# Minibinder substitutions against a Coleophoma EthD domain

The target was an EthD domain-containing protein from Coleophoma.

Target sequence: MGVQMVVTIWRKDGMSREEFIDYWTKIHAPKLMNSVPALKKYVTKYTQHPLKSVETTSSEEPDGVAVFTADSKEDLDMVFQSKEFFEHVAPDNENYVKEMKTIILSDDEMVTVYERDPK

Starting binder sequence: SYVLVIRIRARGERIAEIRIRIDTENGKGTVSFATARSKERLKEKSPEVYEKVKKLEEAGSKEEVYKAMAEMAEALAELDLEIEQTLRSEEEED

The two are predicted to dock like this:
């Protein structure tokens, strides 16, 4: 049983896609991991998903998705409503983000439509 | 400048929408409510949360804005209120 916080990110105007990915993965993510002690306590998995659009350069399409897995919404709140997050991490968004949106997915409301035999 | 939009919900129903503009050049913040009803509902529902929002208007730096936001978020979590956030950069004319 668990939840996933899914963050969709559009890169800052004037930033190339490569510059965005480099900043996001090499600067922002380490800052989050090092500045928010609650993260390693309450988040069980953090992945970044650079998005590619082969046939478009539209700025309306998102550039990345971050996924944070936790046992509960309350565990996510311990991280993303923390003092350390707002003091040290949230201000860094101005360096690489044009827009970001967050949704929460819950395993309790998940409907599995198909799954191949697990290894 | 950045605009952070915070929507506060109780059981899916929006009870307030707060807009926070952070001036990255001057490090200040401006807080507004989407409607007068939104402001009244928040003040009636939770005076403590409302006072923390008012403190955002008094912040002298963006660091103080983010600290006030952390206090507001903690208060909302204690009240079992849902927070939906969006963040946008905004071009300004000089």
């Amino acid at each position: 049983m668990g939840v996933q916080m899914v963050v969709t990110i559009w890169r800052k105007d004037g930033m190339s896609r490569e510059e965005f990915i480099d900043y996001w993965t090499k600067i922002h993510a380490p800052k989050l991991m090092n500045s928010v002690p609650a993260l390693k306590k309450y988040v069980t998995k953090y992945t970044q998903h650079p998005l590619k659009s082969v046939e478009t350069t539209s700025s309306e399409e998102p550039d990345g998705v971050a996924v944070f897995t936790a046992d509960s919404k309350e565990d996510l709140d311990m991280v993303f409503q923390s003092k350390e997050f707002f003091e040290h991490v949230a201000p860094d968004n101005e360096n690489y983000v044009k827009e970001m949106k967050t949704i929460i997915l819950s395993d309790d409301e998940m409907v599995t439509v198909y799954e191949r035999d697990p290894k | 400048s950045y605009v952070l939009v915070i929507r506060i919900r109780a059981r899916g129903e929006r009870i307030a929408e707060i807009r926070i503009r952070i001036d990255t050049e001057n490090g200040k913040g401006t807080v507004s409510f989407a409607t007068a009803r939104s402001k009244e509902r928040l003040k009636e529902k939770s005076p403590e949360v409302y006072e923390k929002v008012k403190k955002l208007e008094e912040a002298g730096s963006k660091e103080e804005v983010y600290k006030a936001m952390a206090e507001m978020a903690e208060a909302l979590a204690e009240l079992d209120l849902e927070i939906e956030q969006t963040l946008r950069s905004e071009e300004e004319e000089d």

All structures and binding outcomes here come from computational prediction, not measurement.

## Strand 4 and helix 3 of the binder

In trial 1, I83M+T86D was predicted to hold the target more tightly than the starting design and became the parent. Both positions lie on binder strand 4. Met83 kept isoleucine's packing on target Gln81, added a backbone hydrogen bond to it and reached target Phe86. Where threonine had only grazed the target, Asp86 packed against Met100 and Lys101 and hydrogen-bonded to Thr102. Either substitution could have supplied the gain.

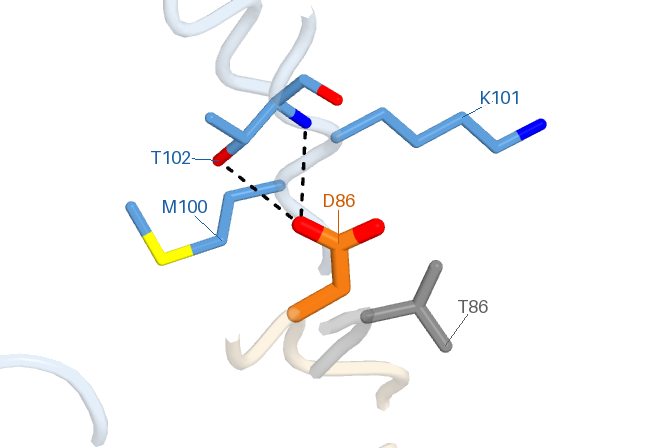
T86D beside target Met100, Lys101 and Thr102, with the old side chain gray, the new one orange and target residues blue. Throughout, dashed lines are the polar contacts of just the one model drawn; the text counts only contacts that most of the models share.

Predicted affinity after E82L+Q85S+E93M, trial 2, stood below the parent's. Leu82 replaced a like-charge approach to target Asp77 with packing, Ser85 brushed less of the target than glutamine had, and binder position 93 stayed out of steady contact. Binder Met83 and Leu87 lost packing on target Gln81 and Met100, respectively, which may have outweighed any electrostatic relief.

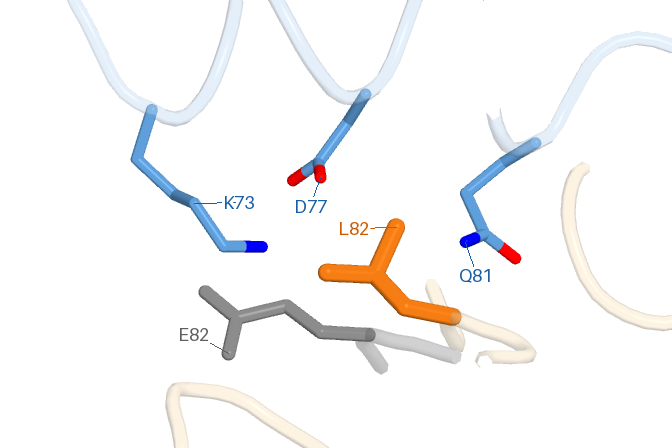
E82L near target Lys73, Asp77 and Gln81.

The model suggested that A77N, trial 3, left recognition about the same, and it was not kept. On binder helix 3, alanine had hardly reached target Gln81, whereas asparagine hydrogen-bonded to its side chain and backbone. Losses along strand 4, at target Thr102 and Met100, may have offset this.

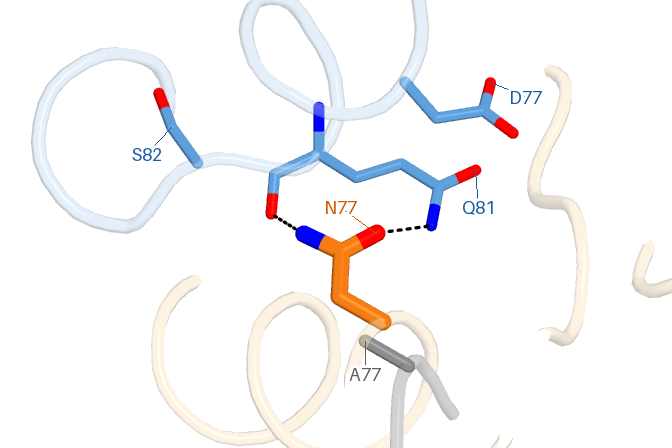
A77N near target Asp77, Gln81 and Ser82.

In trial 4, A70E+R88N+S89A was predicted to weaken binding severely. No reliable complex emerged, so there were no new contacts to read. In the parent, Ala70 had packed on target Lys83, Arg88 had made only glancing contact, and Ser89 had paired its backbone with target Lys98. Crowding at position 70 was one possible cause.

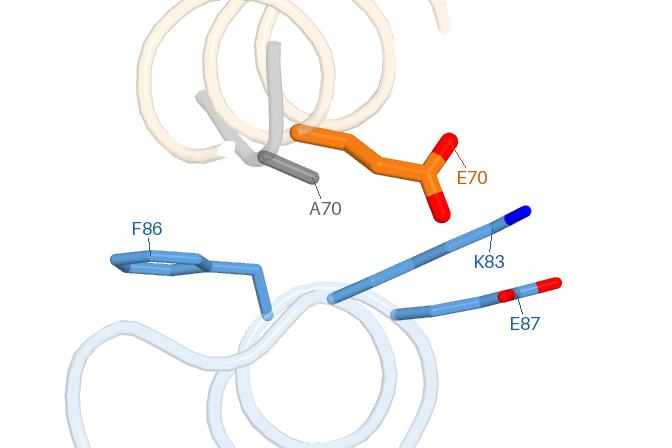
A70E near target Lys83, Phe86 and Glu87.

## Around target Glu94

With K62H, trial 5, the modelled binder held on more loosely than the parent. Lys62 on helix 3 had packed against target Glu94 and formed a salt bridge with it. Histidine, shorter and mostly neutral, scarcely reached it. Binder Tyr66 picked up a hydrogen bond to Glu94, but this apparently could not replace the charge pair.

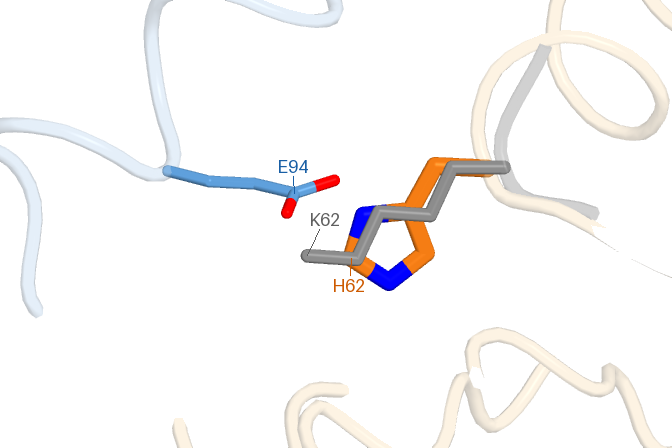
K62H beside target Glu94.

Computed affinity after Y2L, trial 6, stood level with the parent's. Tyr2 on binder strand 1 had both packed on and hydrogen-bonded to target Glu94. Leucine kept only the packing, so an aromatic ring seemed optional.

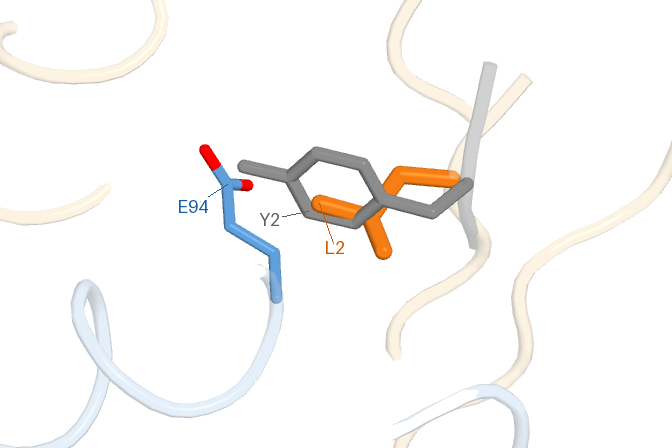
Y2L beside target Glu94.

Y2F, trial 7, likewise had little effect on modelled recognition. Removing just the hydroxyl cost the hydrogen bond but preserved packing on target Glu94, suggesting that the bond contributed little. The parent kept Tyr2.

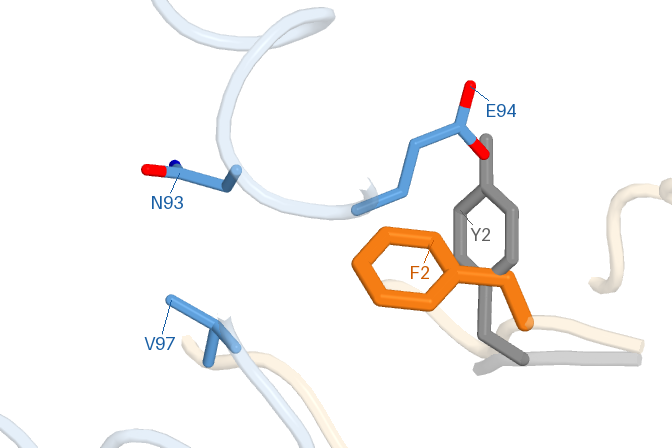
Y2F near target Asn93, Glu94 and Val97.

## The helical face and the strand pairing

In trial 8, Y66I+A70M+M83W was predicted to weaken binding greatly, leaving no dependable bound structure. The parent's Tyr66 had rested on target Ala90 and Pro91, Ala70 on Lys83, and Met83 on Gln81 and Phe86. Losing a broad ring while enlarging the other side chains probably spoiled the fit, though no substitution could be singled out.

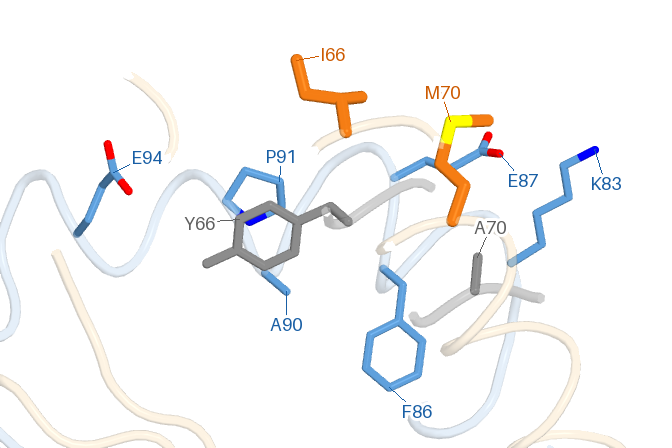
A70M and Y66I, laid onto the parent's pose, near target Lys83, Phe86, Glu87, Ala90, Pro91 and Glu94.

After E82S, trial 9, the binder was expected to grip more tightly, and this became the parent. Glutamate had sat close to target Asp77, whereas serine only lightly touched Lys73, Asp77 and Gln81. Relief of repulsion was a plausible contribution. The gain came even though binder Asp86 lost its bond to the target Thr102 side chain and Leu87 its packing on Met100.

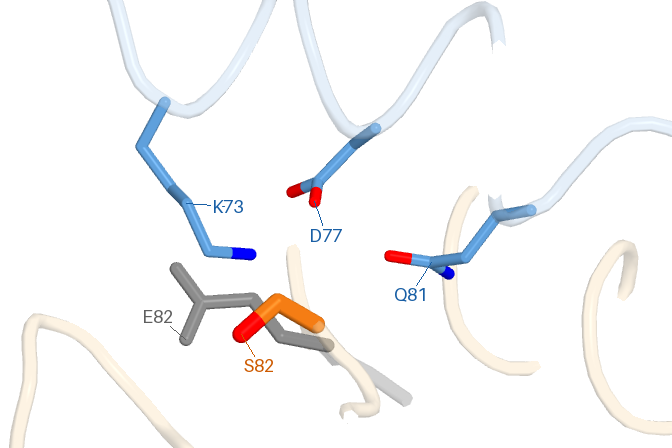
E82S near target Lys73, Asp77 and Gln81.

Predicted affinity after L87A, trial 10, rose above the parent's, and the substitution was kept. Alanine preserved the backbone pairing with target Met100 and packed against it, as leucine no longer had. Binder Arg88 also settled onto target Glu99. The smaller side chain may have let the strands sit closer.

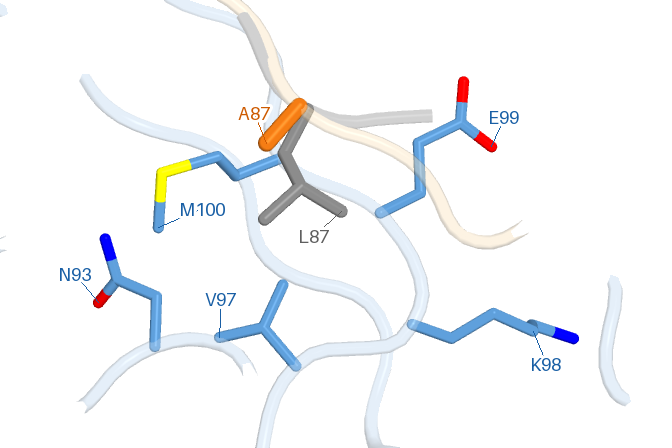
L87A near target Asn93, Val97, Lys98, Glu99 and Met100.

## The binder's sheet and helix 3

The model suggested that Y2D+A70I, trial 11, badly hindered recognition, and it gave no trustworthy pose. Aspartate put a negative charge where Tyr2 had packed on target Glu94, while isoleucine put branched bulk where Ala70 had met target Lys83. Either repulsion or crowding could have been responsible.

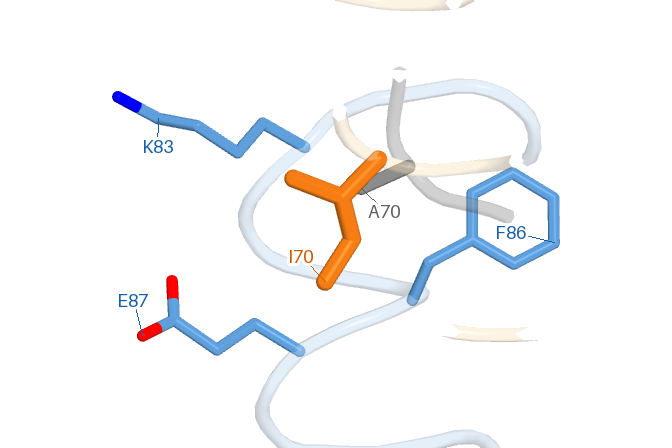
A70I near target Lys83, Phe86 and Glu87.

In trial 12, K62R+Y66V+K67R was predicted to weaken binding sharply, and the complex could not be placed with confidence. The arginines conserved the charges of Lys62, which had paired with target Glu94, and Lys67, which had skimmed Glu87. Valine was the stronger suspect, since it removed the ring covering target Ala90 and Pro91 and is a poor helix former.

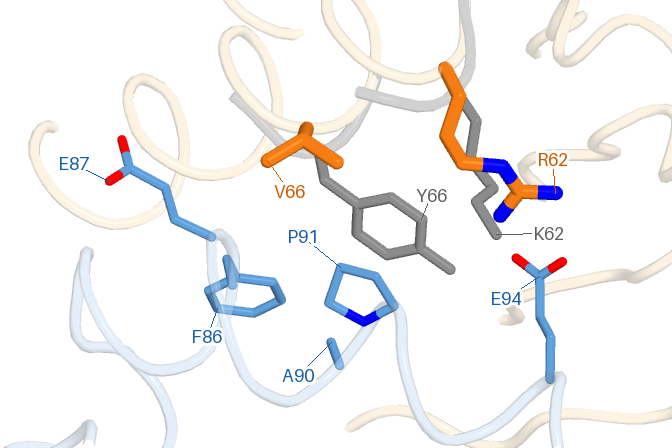
Y66V and K62R, laid onto the parent's pose, near target Phe86, Glu87, Ala90, Pro91 and Glu94.

With S32T, trial 13, the modelled binder held on about as tightly as the parent, which was retained. Neither side chain at this strand 3 position made steady contact with the target.

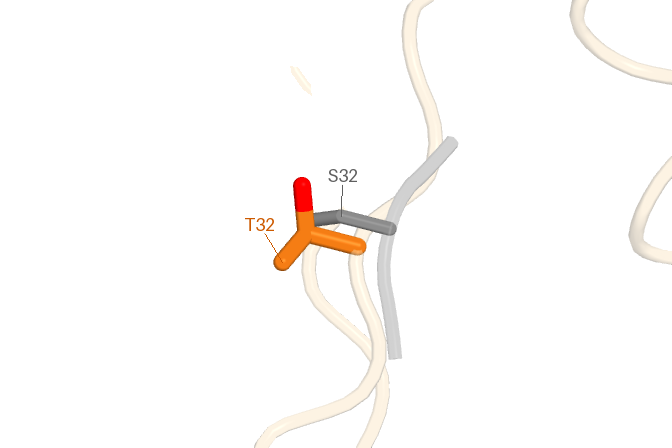
S32T, with no target residue close enough to draw.

Computed affinity after K62R+A73G+A77N, trial 14, stood above the parent's, and all three were carried forward. Arg62 maintained the salt bridge to target Glu94. Gly73 gave up alanine's backbone hydrogen bond to target Gln81 and its packing on Gln81 and Phe86. Binder Asn77 hydrogen-bonded to Gln81 and the backbone of target Asp77, while binder Glu74 and Leu76 gained packing on target Lys83 and Gln81, respectively. A77N alone had been neutral in an earlier parent, so the gain may have reflected a joint reseating of the helix.

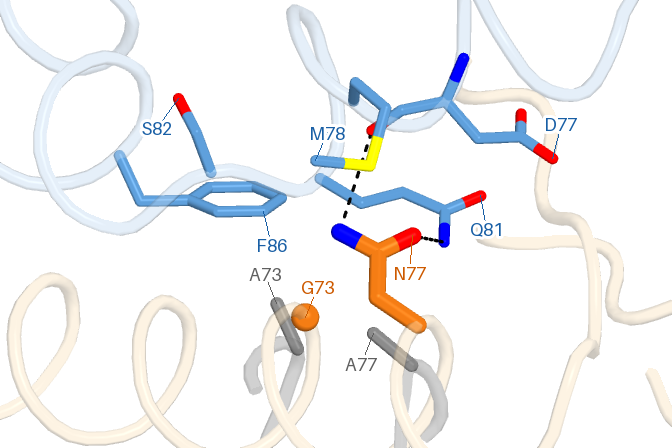
A73G and A77N near target Asp77, Met78, Gln81, Ser82 and Phe86.

Y2W+S82E, trial 15, made little difference to modelled recognition and was not kept. Tryptophan extended tyrosine's packing on target Asn93 and Glu94 to Val97. Ser82 had by now formed hydrogen bonds to target Lys73 and Asp77, whereas glutamate only packed on Lys73. The effects may have cancelled, or glutamate may have cost less here, as it no longer crowded Asp77.

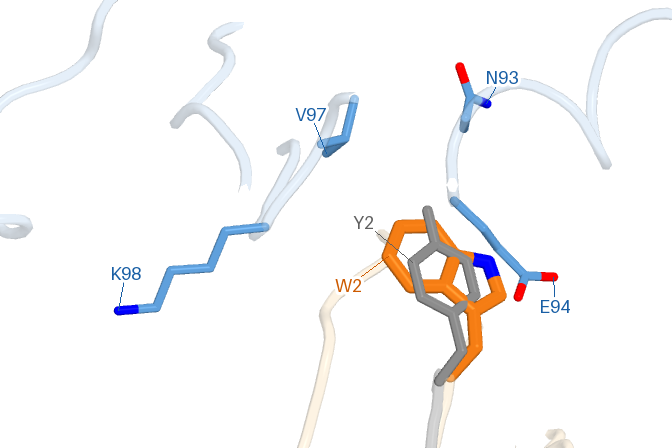
Y2W near target Asn93, Glu94, Val97 and Lys98.

## The ends of strand 4 and their neighbours

In trial 16, V65L+L76M+S89E was predicted to strengthen binding and became the parent. Binder position 65 remained out of steady contact, and Met76 packed on target Gln81 as leucine had. Glu89 kept the backbone pairing with target Lys98, packed against it and formed a salt bridge to Lys12, despite nearing Asp13. Binder Gln85 also engaged target Phe80 and Phe86, while Glu84 lost its salt bridge to Lys73. Glu89 offered the most direct explanation but was not tested alone.

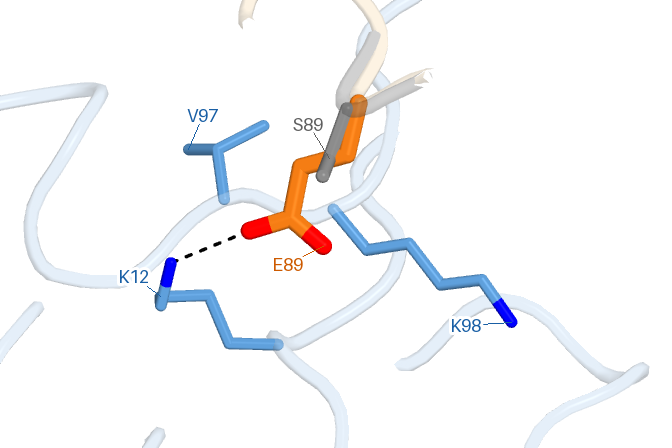
S89E near target Lys12, Val97 and Lys98.

After L81F+D86T, trial 17, the binder was expected to hold on far more loosely, with no credible bound arrangement. Leu81, in the loop before strand 4, had made a backbone hydrogen bond to target Gln81, and Asp86 had engaged Lys101 and the Thr102 backbone. The starting design had tolerated Thr86, so phenylalanine may have disturbed the loop, although the strand could also have come to depend on aspartate.

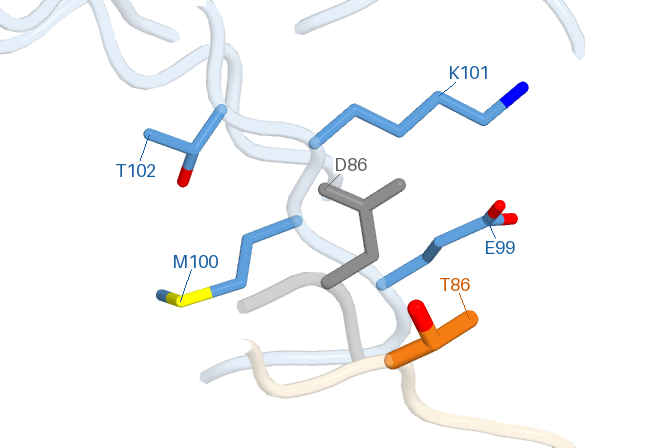
D86T near target Glu99, Met100, Lys101 and Thr102.

## The assembled interface

The best design came from trial 16 and carried K62R+V65L+A73G+L76M+A77N+E82S+I83M+T86D+L87A+S89E. It was predicted to bind far better than the starting design, with a confidently modelled interface.

Final binder sequence: SYVLVIRIRARGERIAEIRIRIDTENGKGTVSFATARSKERLKEKSPEVYEKVKKLEEAGSREELYKAMAEMGEAMNELDLSMEQDAREEEEED

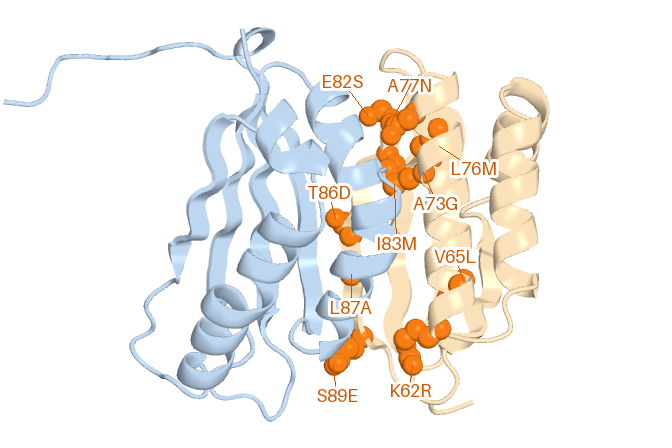
The final complex, with the target pale blue, the binder pale orange and side chains that differ from the start as orange spheres.

The predictions favored a binder strand paired with target Lys98 to Thr102. Along it, they preferred a small Ser82 near target Asp77 and a small Ala87 against Met100. Methionine at 83, against target Gln81 and Phe86, and acidic residues at 86 and 89, near Lys101 and Lys12, were favored only within combinations.

On binder helix 3, they favored a long positive side chain at 62 for target Glu94, Tyr66 over Ala90 and Pro91, and Ala70 against Lys83. Gly73, Met76 and Asn77 formed an acceptable setting for target Gln81. Binder position 2 tolerated leucine and aromatic residues.

The clearest isolated substitution to avoid was histidine at 62. Enlarging Ala70, replacing Tyr66, introducing Asp2 or Trp83, and combining Phe81 with Thr86 all accompanied loss of a reliable predicted complex, but always in groups, so their individual costs remained uncertain.